# A minibinder against glutathione transferase

This site on glutathione transferase posed a problem of mixed chemistry. Isoleucine, proline and phenylalanine offered nonpolar surface, but they lay among acidic side chains and polar loops. A binder had to cover the greasy parts without stripping water from charged groups and leaving them unpartnered.

The target sequence was: MITGVNHITLSVRDLEKSLTFYTNVLGFCLLAKWVKGAYLSTGDIWLALILDQKVRESTIPEYTHIGLTVSIEDFPILSQRIQQSGAKIWQDNKSEGASLYFLDPNDHKLEIHASDLNTRIKSAKASPWEGLEFFI

The starting design, a helical minibinder of 90 residues, was: GKFTASDIEKFRKIIEKYIKEDPKIAKEYKEVTGASANYLVEQLVDEAEKKGEKEAMVKFLERMRNSYKQLGKKYAANFFQKLIEEVKKM

In silico complex, binder last:
Amino acid sequence: MITGVNHITLSVRDLEKSLTFYTNVLGFCLLAKWVKGAYLSTGDIWLALILDQKVRESTIPEYTHIGLTVSIEDFPILSQRIQQSGAKIWQDNKSEGASLYFLDPNDHKLEIHASDLNTRIKSAKASPWEGLEFFI
Amino acid sequence: GKFTASDIEKFRKIIEKYIKEDPKIAKEYKEVTGASANYLVEQLVDEAEKKGEKEAMVKFLERMRNSYKQLGKKYAANFFQKLIEEVKKM
């Protein structure tokens, strides 16, 4: 049985620029680095950055993205820090909870979200939308 | 001390009252988070239940106040200050 997300690997075009963003702006810890890559962590997340010339040159058109957890009390300051870093915003927040939708230096779609699945299920039960079904 | 079920119900009513009395609270919260006043109410009630201890909730509210004050969101910061005072009176 799968019990979790083991790691996420992202292709990067400039390893040092991405390391600066993920460590200084997003607060990841750098654990290991080599010529073509790095391993970073935050909380229980293992993030691998891999130098890859095939990395996209513009963001994808579809909704696919990675959501990262931030605490309610840290969200205001982290959101400001991301925006002040010059990161592009790819969507206005349309979720019920606190979110910021931004691009990393490689045009990967990211989100920080100050809530969790249990809270989302509670809210959905209180205000269901068309076709919503629960299996819990 | 610990929140009782009665304390939680009172806390919800207090939050709703302050938000209703001053629309700038919800406006500033939305500017920072993109989220609605209803989400703010539910989140604060859920945090109080999760913290369980009034002192822990006060520390959480102090961090919220300080963050919004740092961002120049004075109506939201004042709202959190009022909630600190309300929790201390329970």
């Amino acid at each position: 049985m799968i019990t979790g997300v083991n790691h996420i690997t992202l292709s990067v075009r400039d390893l040092e620029k991405s390391l600066t963003f993920y460590t200084n702006v997003l607060g990841f810890c750098l654990l290991a680095k080599w010529v073509k890559g790095a391993y970073l962590s935050t909380g229980d997340i293992w993030l691998a950055l891999i130098l890859d010339q095939k990395v996209r040159e513009s963001t994808i058109p579809e909704y696919t993205h990675i959501g990262l957890t931030v605490s309610i009390e840290d969200f205001p300051i982290l959101s400001q820090r991301i925006q002040q870093s010059g990161a592009k915003i790819w969507q206005d927040n349309k979720s019920e909870g606190a979110s910021l939708y931004f691009l990393d230096p490689n045009d990967h779609k990211l989100e920080i979200h100050a809530s969790d699945l249990n809270t989302r299920i509670k809210s959905a039960k209180a205000s269901p939308w068309e076709g919503l079904e629960f299996f819990i | 001390g610990k929140f009782t079920a009665s304390d939680i119900e009172k806390f919800r009513k207090i939050i709703e009252k302050y938000i209703k009395e001053d629309p700038k609270i919800a406006k500033e919260y939305k500017e920072v988070t993109g989220a609605s006043a209803n989400y703010l109410v539910e989140q604060l009630v859920d945090e109080a239940e999760k913290k369980g201890e009034k002192e822990a909730m006060v520390k959480f509210l102090e961090r919220m106040r300080n963050s919004y004050k740092q961002l120049g969101k004075k109506y939201a910061a004042n709202f959190f200050q009022k909630l600190i005072e309300e929790v201390k009176k329970m």

All structures and outcomes described here were computed predictions, and none was tested by experiment. Each mutant was made from the best design so far, the incumbent, and compared with it.

## Helix 4 and the target's nonpolar ridge

The binder was first changed by Met64 to Asn, with no net effect on predicted binding. From helix 4, the methionine had lain against target Ile72 and Glu73, whereas the asparagine reached only Glu73. Elsewhere, the backbone of binder Gly34 gained a hydrogen bond to target Asn93, and binder Lys50 formed a salt bridge with target Asp116. These may have offset the lost packing. The starting design remained the incumbent.

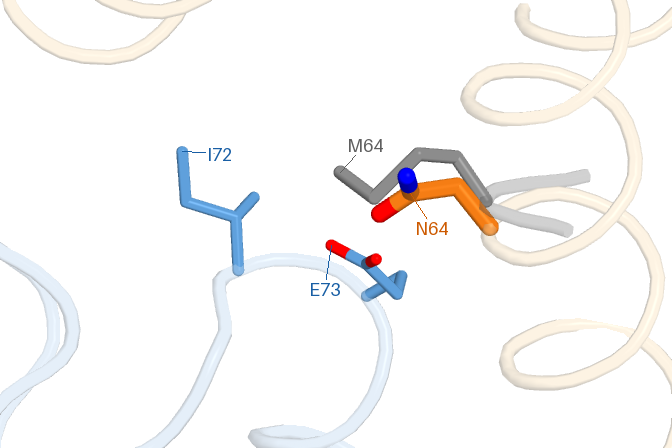
Met64 to Asn, with the old side chain in gray, the new one in orange, and target Ile72 and Glu73 in blue. Only one of the repeated predictions is pictured each time, with dashes for its possible hydrogen bonds; the description keeps to bonds found in a majority of the models.

Following Ile15 to Ala and Arg63 to Lys, predicted affinity increased greatly over the incumbent. Position 15, in helix 1, had no consistent contact with the target in either form. In helix 4, Arg63 had both rested on target Glu73 and paired with its charge; the lysine kept the packing but made its salt bridge with target Asp74. The gain could have come from that rearrangement, from altered packing within the binder, or from both. The pair was carried forward.

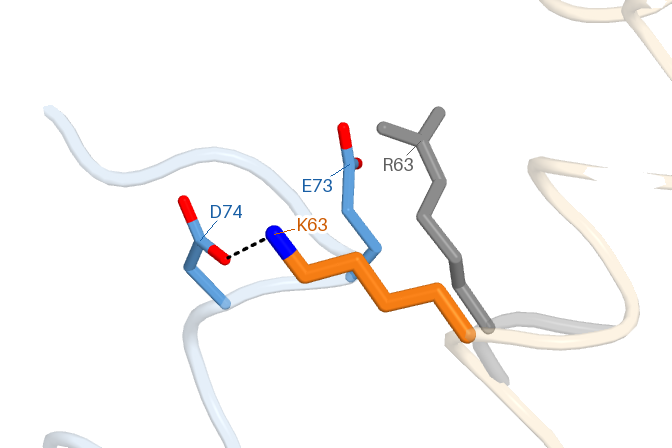
Arg63 to Lys, beside target Glu73 and Asp74.

After Leu71 to Val, the modelled complex was more stable. Both side chains, farther along helix 4, met target Pro76, Ile77 and Gln80. With valine, binder Val32 also reached target Phe75, suggesting that the shorter side chain let the binder settle more snugly on this ridge. Binder Lys63 lost its salt bridge to target Asp74, so that pairing seemed dispensable. Val71 joined Ala15 and Lys63 in the incumbent.

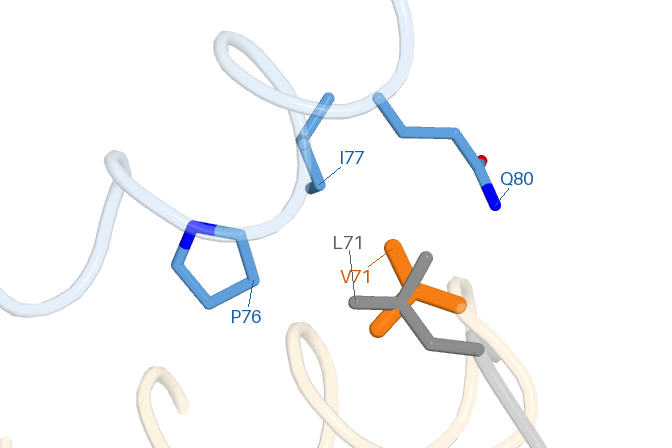
Leu71 to Val, with target Pro76, Ile77 and Gln80.

## The loop after helix 2

Ala35 to Glu came next, and computed binding deteriorated. The alanine, in a binder loop, had sat against target Gly97. Glutamate kept that contact, hydrogen-bonded to the same residue's backbone and extended to target Glu96. Placing one carboxylate near another probably cost more than the new contacts returned, and Ala35 stayed.

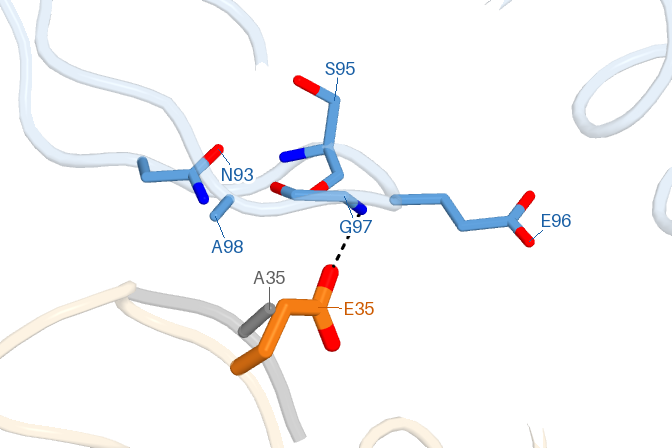
Ala35 to Glu, beside target Asn93, Ser95, Glu96, Gly97 and Ala98.

## The contact faces of helices 3 and 4

Tyr68 to Phe appeared to impair binding in the model. Either ring lay on target Pro76, but with phenylalanine, binder Val32 lost touch with target Phe75. The hydroxyl may have helped position helix 4 relative to helix 2, although its own role was not evident from the contacts. Tyrosine was retained.

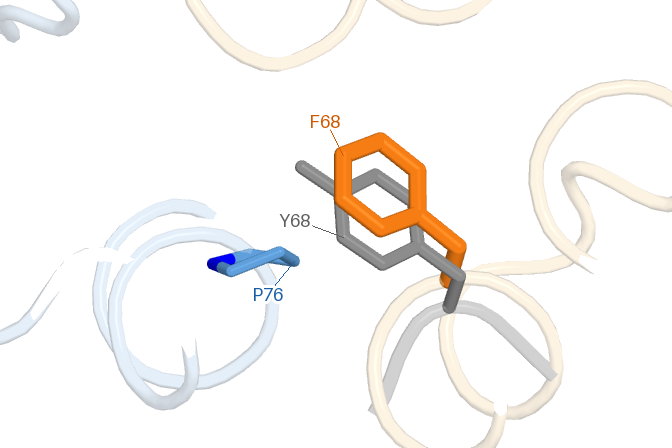
Tyr68 to Phe, next to target Pro76.

Carrying Phe60 to Tyr, the binder was predicted to bind far worse than the incumbent. This helix 4 ring still covered target Ile72 and Glu73, but binder Gln43 lost a hydrogen bond that it made in the incumbent to the backbone of target Ala114. A hydroxyl forced into close, nonpolar surroundings could have paid for losing its water and disturbed helix 3 as well. The mutation was dropped.

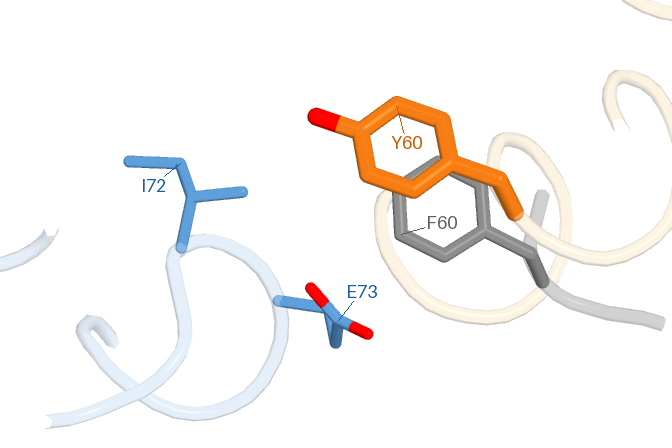
Phe60 to Tyr, with target Ile72 and Glu73.

The binder was next changed by Asp46 to Val and Ser67 to Phe, and a large predicted impairment followed. In the incumbent, Asp46 of helix 3 only grazed target Lys122, while Ser67 of helix 4 nestled against target Pro76 and Ile77 and hydrogen-bonded to the backbone of target Glu73. The mutant could not be placed reliably on the target, so its contacts were unknown. A bulky ring unable to make the serine's hydrogen bond was a plausible cause, but the valine could not be excluded. Neither was kept.

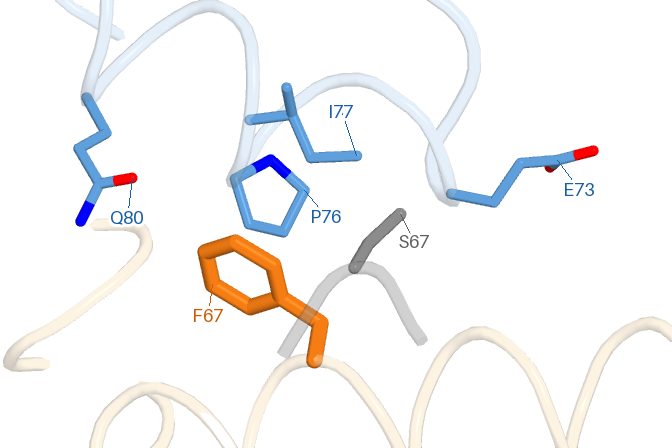
Ser67 to Phe, with target Glu73, Pro76, Ile77 and Gln80.

With Phe60 to Trp, computed affinity decreased relative to the incumbent. The indole lay on target Ile72 and hydrogen-bonded to target Glu73, yet the bond from binder Gln43 to target Ala114 was again lost. Tryptophan did less harm than the smaller tyrosine, so bulk alone was not the explanation; the placement of the polar group probably mattered too. Phe60 stayed.

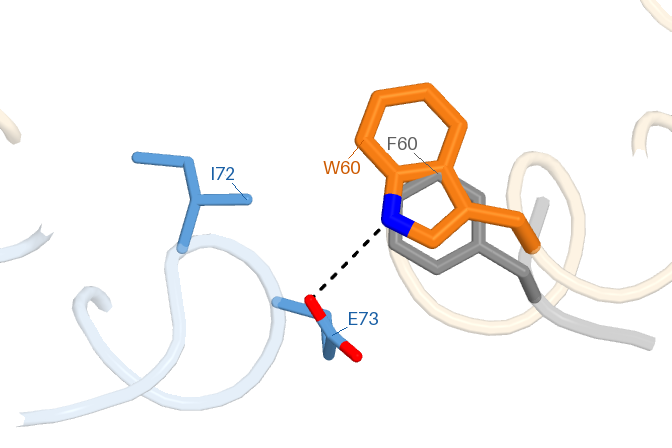
Phe60 to Trp, beside target Ile72 and Glu73.

Following Asp46 to Glu, the modelled complex was about equally stable. The longer side chain turned a glancing contact with target Lys122 into a salt bridge. Such pairs often earn little where water competes for both charges, which may have been the case here. The incumbent was unchanged.

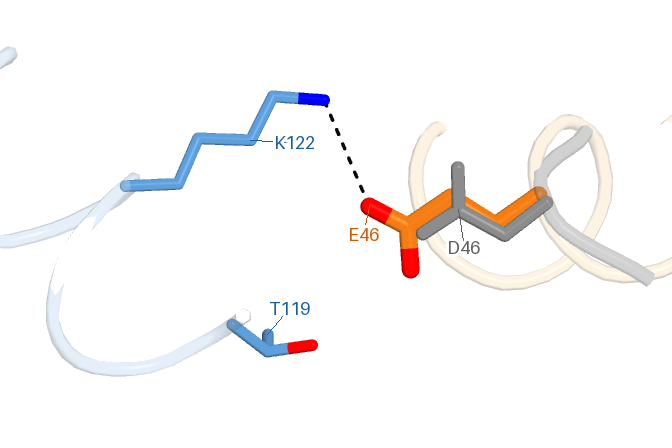
Asp46 to Glu, with target Thr119 and Lys122.

## Positions behind the interface

Glu86 to Ala left predicted binding steady. Neither residue, in helix 5, made lasting contact with the target, so removing the charge presumably changed little at the interface. The mutation was not carried forward.

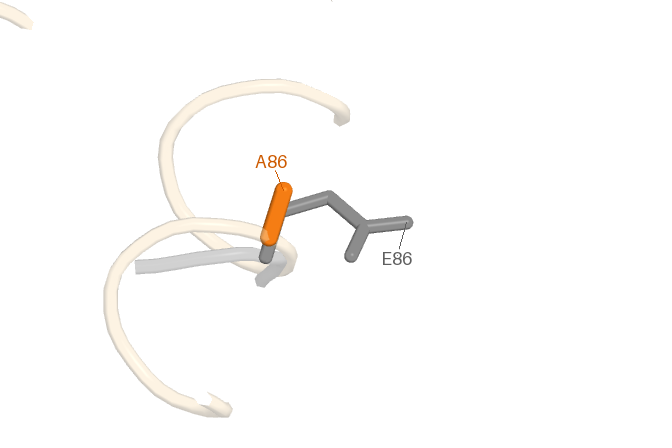
Glu86 to Ala, with no target residue near enough to draw.

Asp22 to Asn together with Phe79 to Leu appeared to have no effect on modelled binding. These positions, in a loop and in helix 5 respectively, did not engage the target persistently before or after. The incumbent stood.

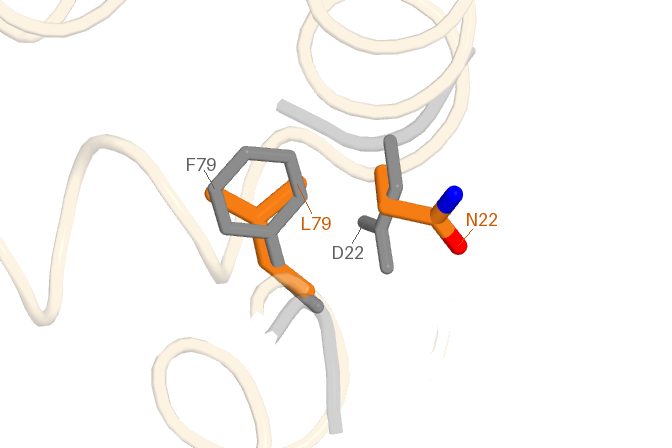
Asp22 to Asn and Phe79 to Leu, with no target residue close enough to show.

Carrying Ser6 to Glu and Tyr75 to Asp, the binder was expected to bind much like the incumbent. The mutations added negative charge to helices 1 and 5, where neither old nor new side chains held a contact with the target. Acid seemed tolerable there, but neither change was adopted.

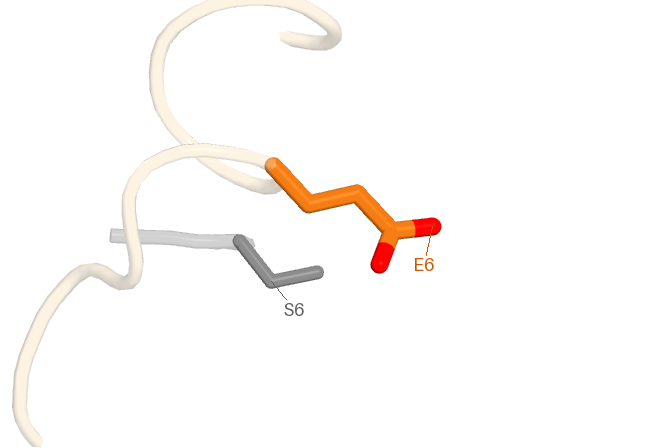
Ser6 to Glu, with no target residue within drawing range.

## The ridge and its flanking loops

The binder was changed by Tyr39 to Arg and Ser67 to Arg, and predicted binding was severely impaired. Arg39, in helix 3, kept the tyrosine's contact with target Glu96 and added a hydrogen bond to target Ser123. Arg67 still met target Pro76 and Ile77, but exchanged the serine's bond to the target Glu73 backbone for a salt bridge with target Asp74. Binder Glu49 also paired with target Lys122. The new polar contacts may not have repaid the loss of a small, well-seated serine, although the two mutations were not separated. Both were discarded.

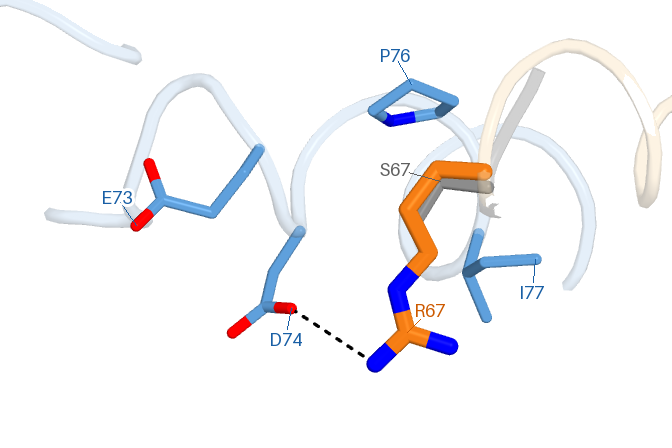
Ser67 to Arg, with target Glu73, Asp74, Pro76 and Ile77.

After Gly34 to Lys and Asp46 to Leu, predicted affinity fell below the incumbent's. The lysine leaned on target Asn93, which the glycine had only brushed, and the leucine, like the aspartate, scarcely reached target Lys122. Meanwhile, binder Thr33 lost its main-chain hydrogen bond with the backbone of target Ser99. Glycine may have allowed a loop shape needed for that bond, though the leucine could also have contributed. The pair was set aside.

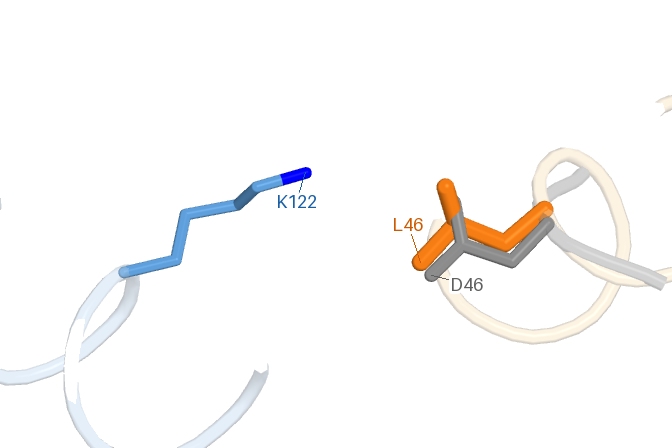
Asp46 to Leu, next to target Lys122.

Following Tyr68 to Glu, the computed complex was less stable. Glutamate made only marginal contact with target Pro76, where the ring had lain, and binder Val32 again parted from target Phe75. Since phenylalanine had also fallen short, both ring and hydroxyl seemed useful, and Tyr68 remained.

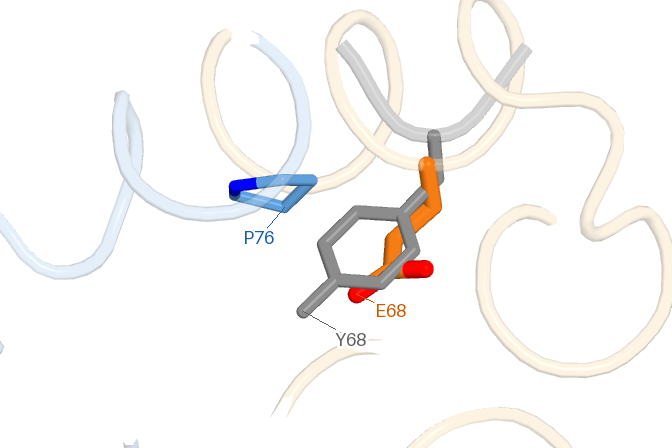
Tyr68 to Glu, beside target Pro76.

Met64 to Tyr was combined with Val71 to His, and modelled binding deteriorated sharply. Tyr64 kept the contacts with target Ile72 and Glu73 and extended to target Pro76. His71 still met target Pro76 and Gln80 and hydrogen-bonded to the proline's backbone, but lost target Ile77, as did binder Gln70. Binder Val32 came off target Phe75, while binder Lys63 regained its salt bridge with target Asp74. Together, the larger side chains may have propped helix 4 away from part of the ridge. Neither was retained.

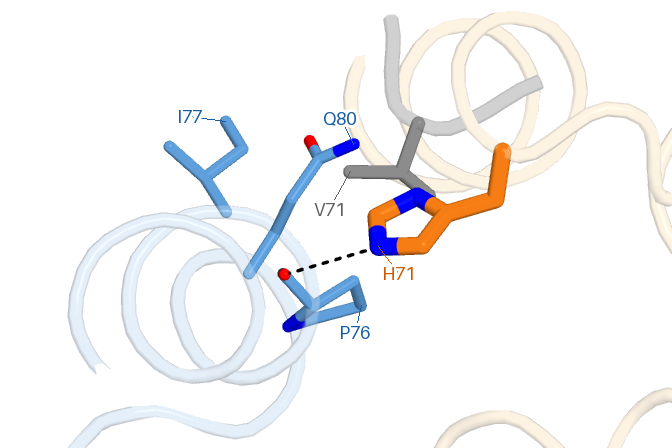
Val71 to His, with target Pro76, Ile77 and Gln80.

Thr33 to Ile with Ala35 to Asn appeared to weaken predicted binding. At the end of helix 2, Ile33 preserved the threonine's contact with target Ala98 and its backbone hydrogen bond to target Asn93, but lost target Phe75 and the main-chain pairing with target Ser99. Asn35 left target Gly97 to lie against target Asn93 and bond to the backbone of target Ser95. Binder Gln43 also lost its bond to target Ala114. One or both mutations probably shifted this segment, and the incumbent was kept.

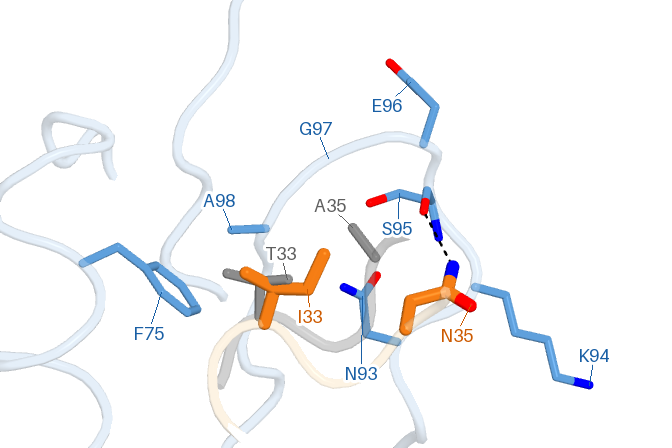
Thr33 to Ile and Ala35 to Asn, with target Phe75 and the target stretch from Asn93 to Ala98.

## The interface as a whole

The best design carried Ile15 to Ala, Arg63 to Lys and Leu71 to Val. It was predicted to bind far better than the start, with a confidently modelled interface.

Its sequence was: GKFTASDIEKFRKIAEKYIKEDPKIAKEYKEVTGASANYLVEQLVDEAEKKGEKEAMVKFLEKMRNSYKQVGKKYAANFFQKLIEEVKKM

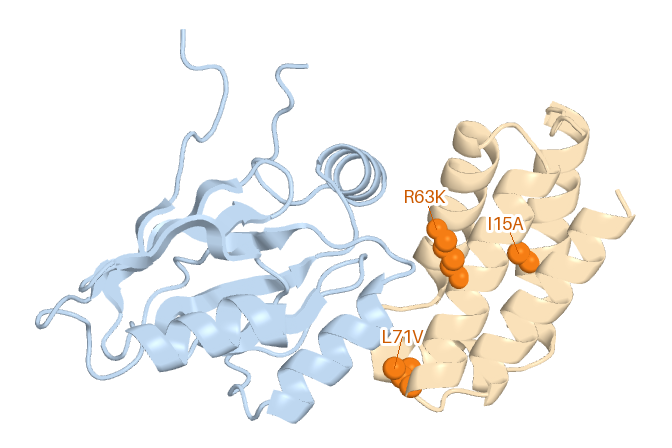
The whole complex, with the target in pale blue, the binder in pale orange and the side chains that differ from the start as orange spheres.

The predictions favored a closely fitted helix 4 along the target ridge from Ile72 to Gln80. On the binder, that meant a plain phenyl ring at 60, tyrosine at 68, and compact valine rather than leucine at 71, with Gln70 resting on target Ile77. A small hydrogen-bonding residue at 67 and lysine at 63, alongside Ala15, were also favored, though only on evidence from double mutants. Position 64 accepted either methionine or asparagine.

Beside the ridge, the favored arrangement placed binder Val32 and Thr33 against target Phe75, paired the Thr33 backbone with target Ser99, and kept binder positions 34 and 35 small. From helix 3, Tyr39 lay on target Glu96 and Gln43 bonded to the backbone of target Ala114.

The predictions argued against an acid at binder position 35, polar rings at 60 and, less certainly, bulky side chains at 67 and 71. Extra salt bridges and hydrogen bonds were no guarantee of better predicted binding, especially when existing packing or backbone hydrogen bonds were lost in exchange.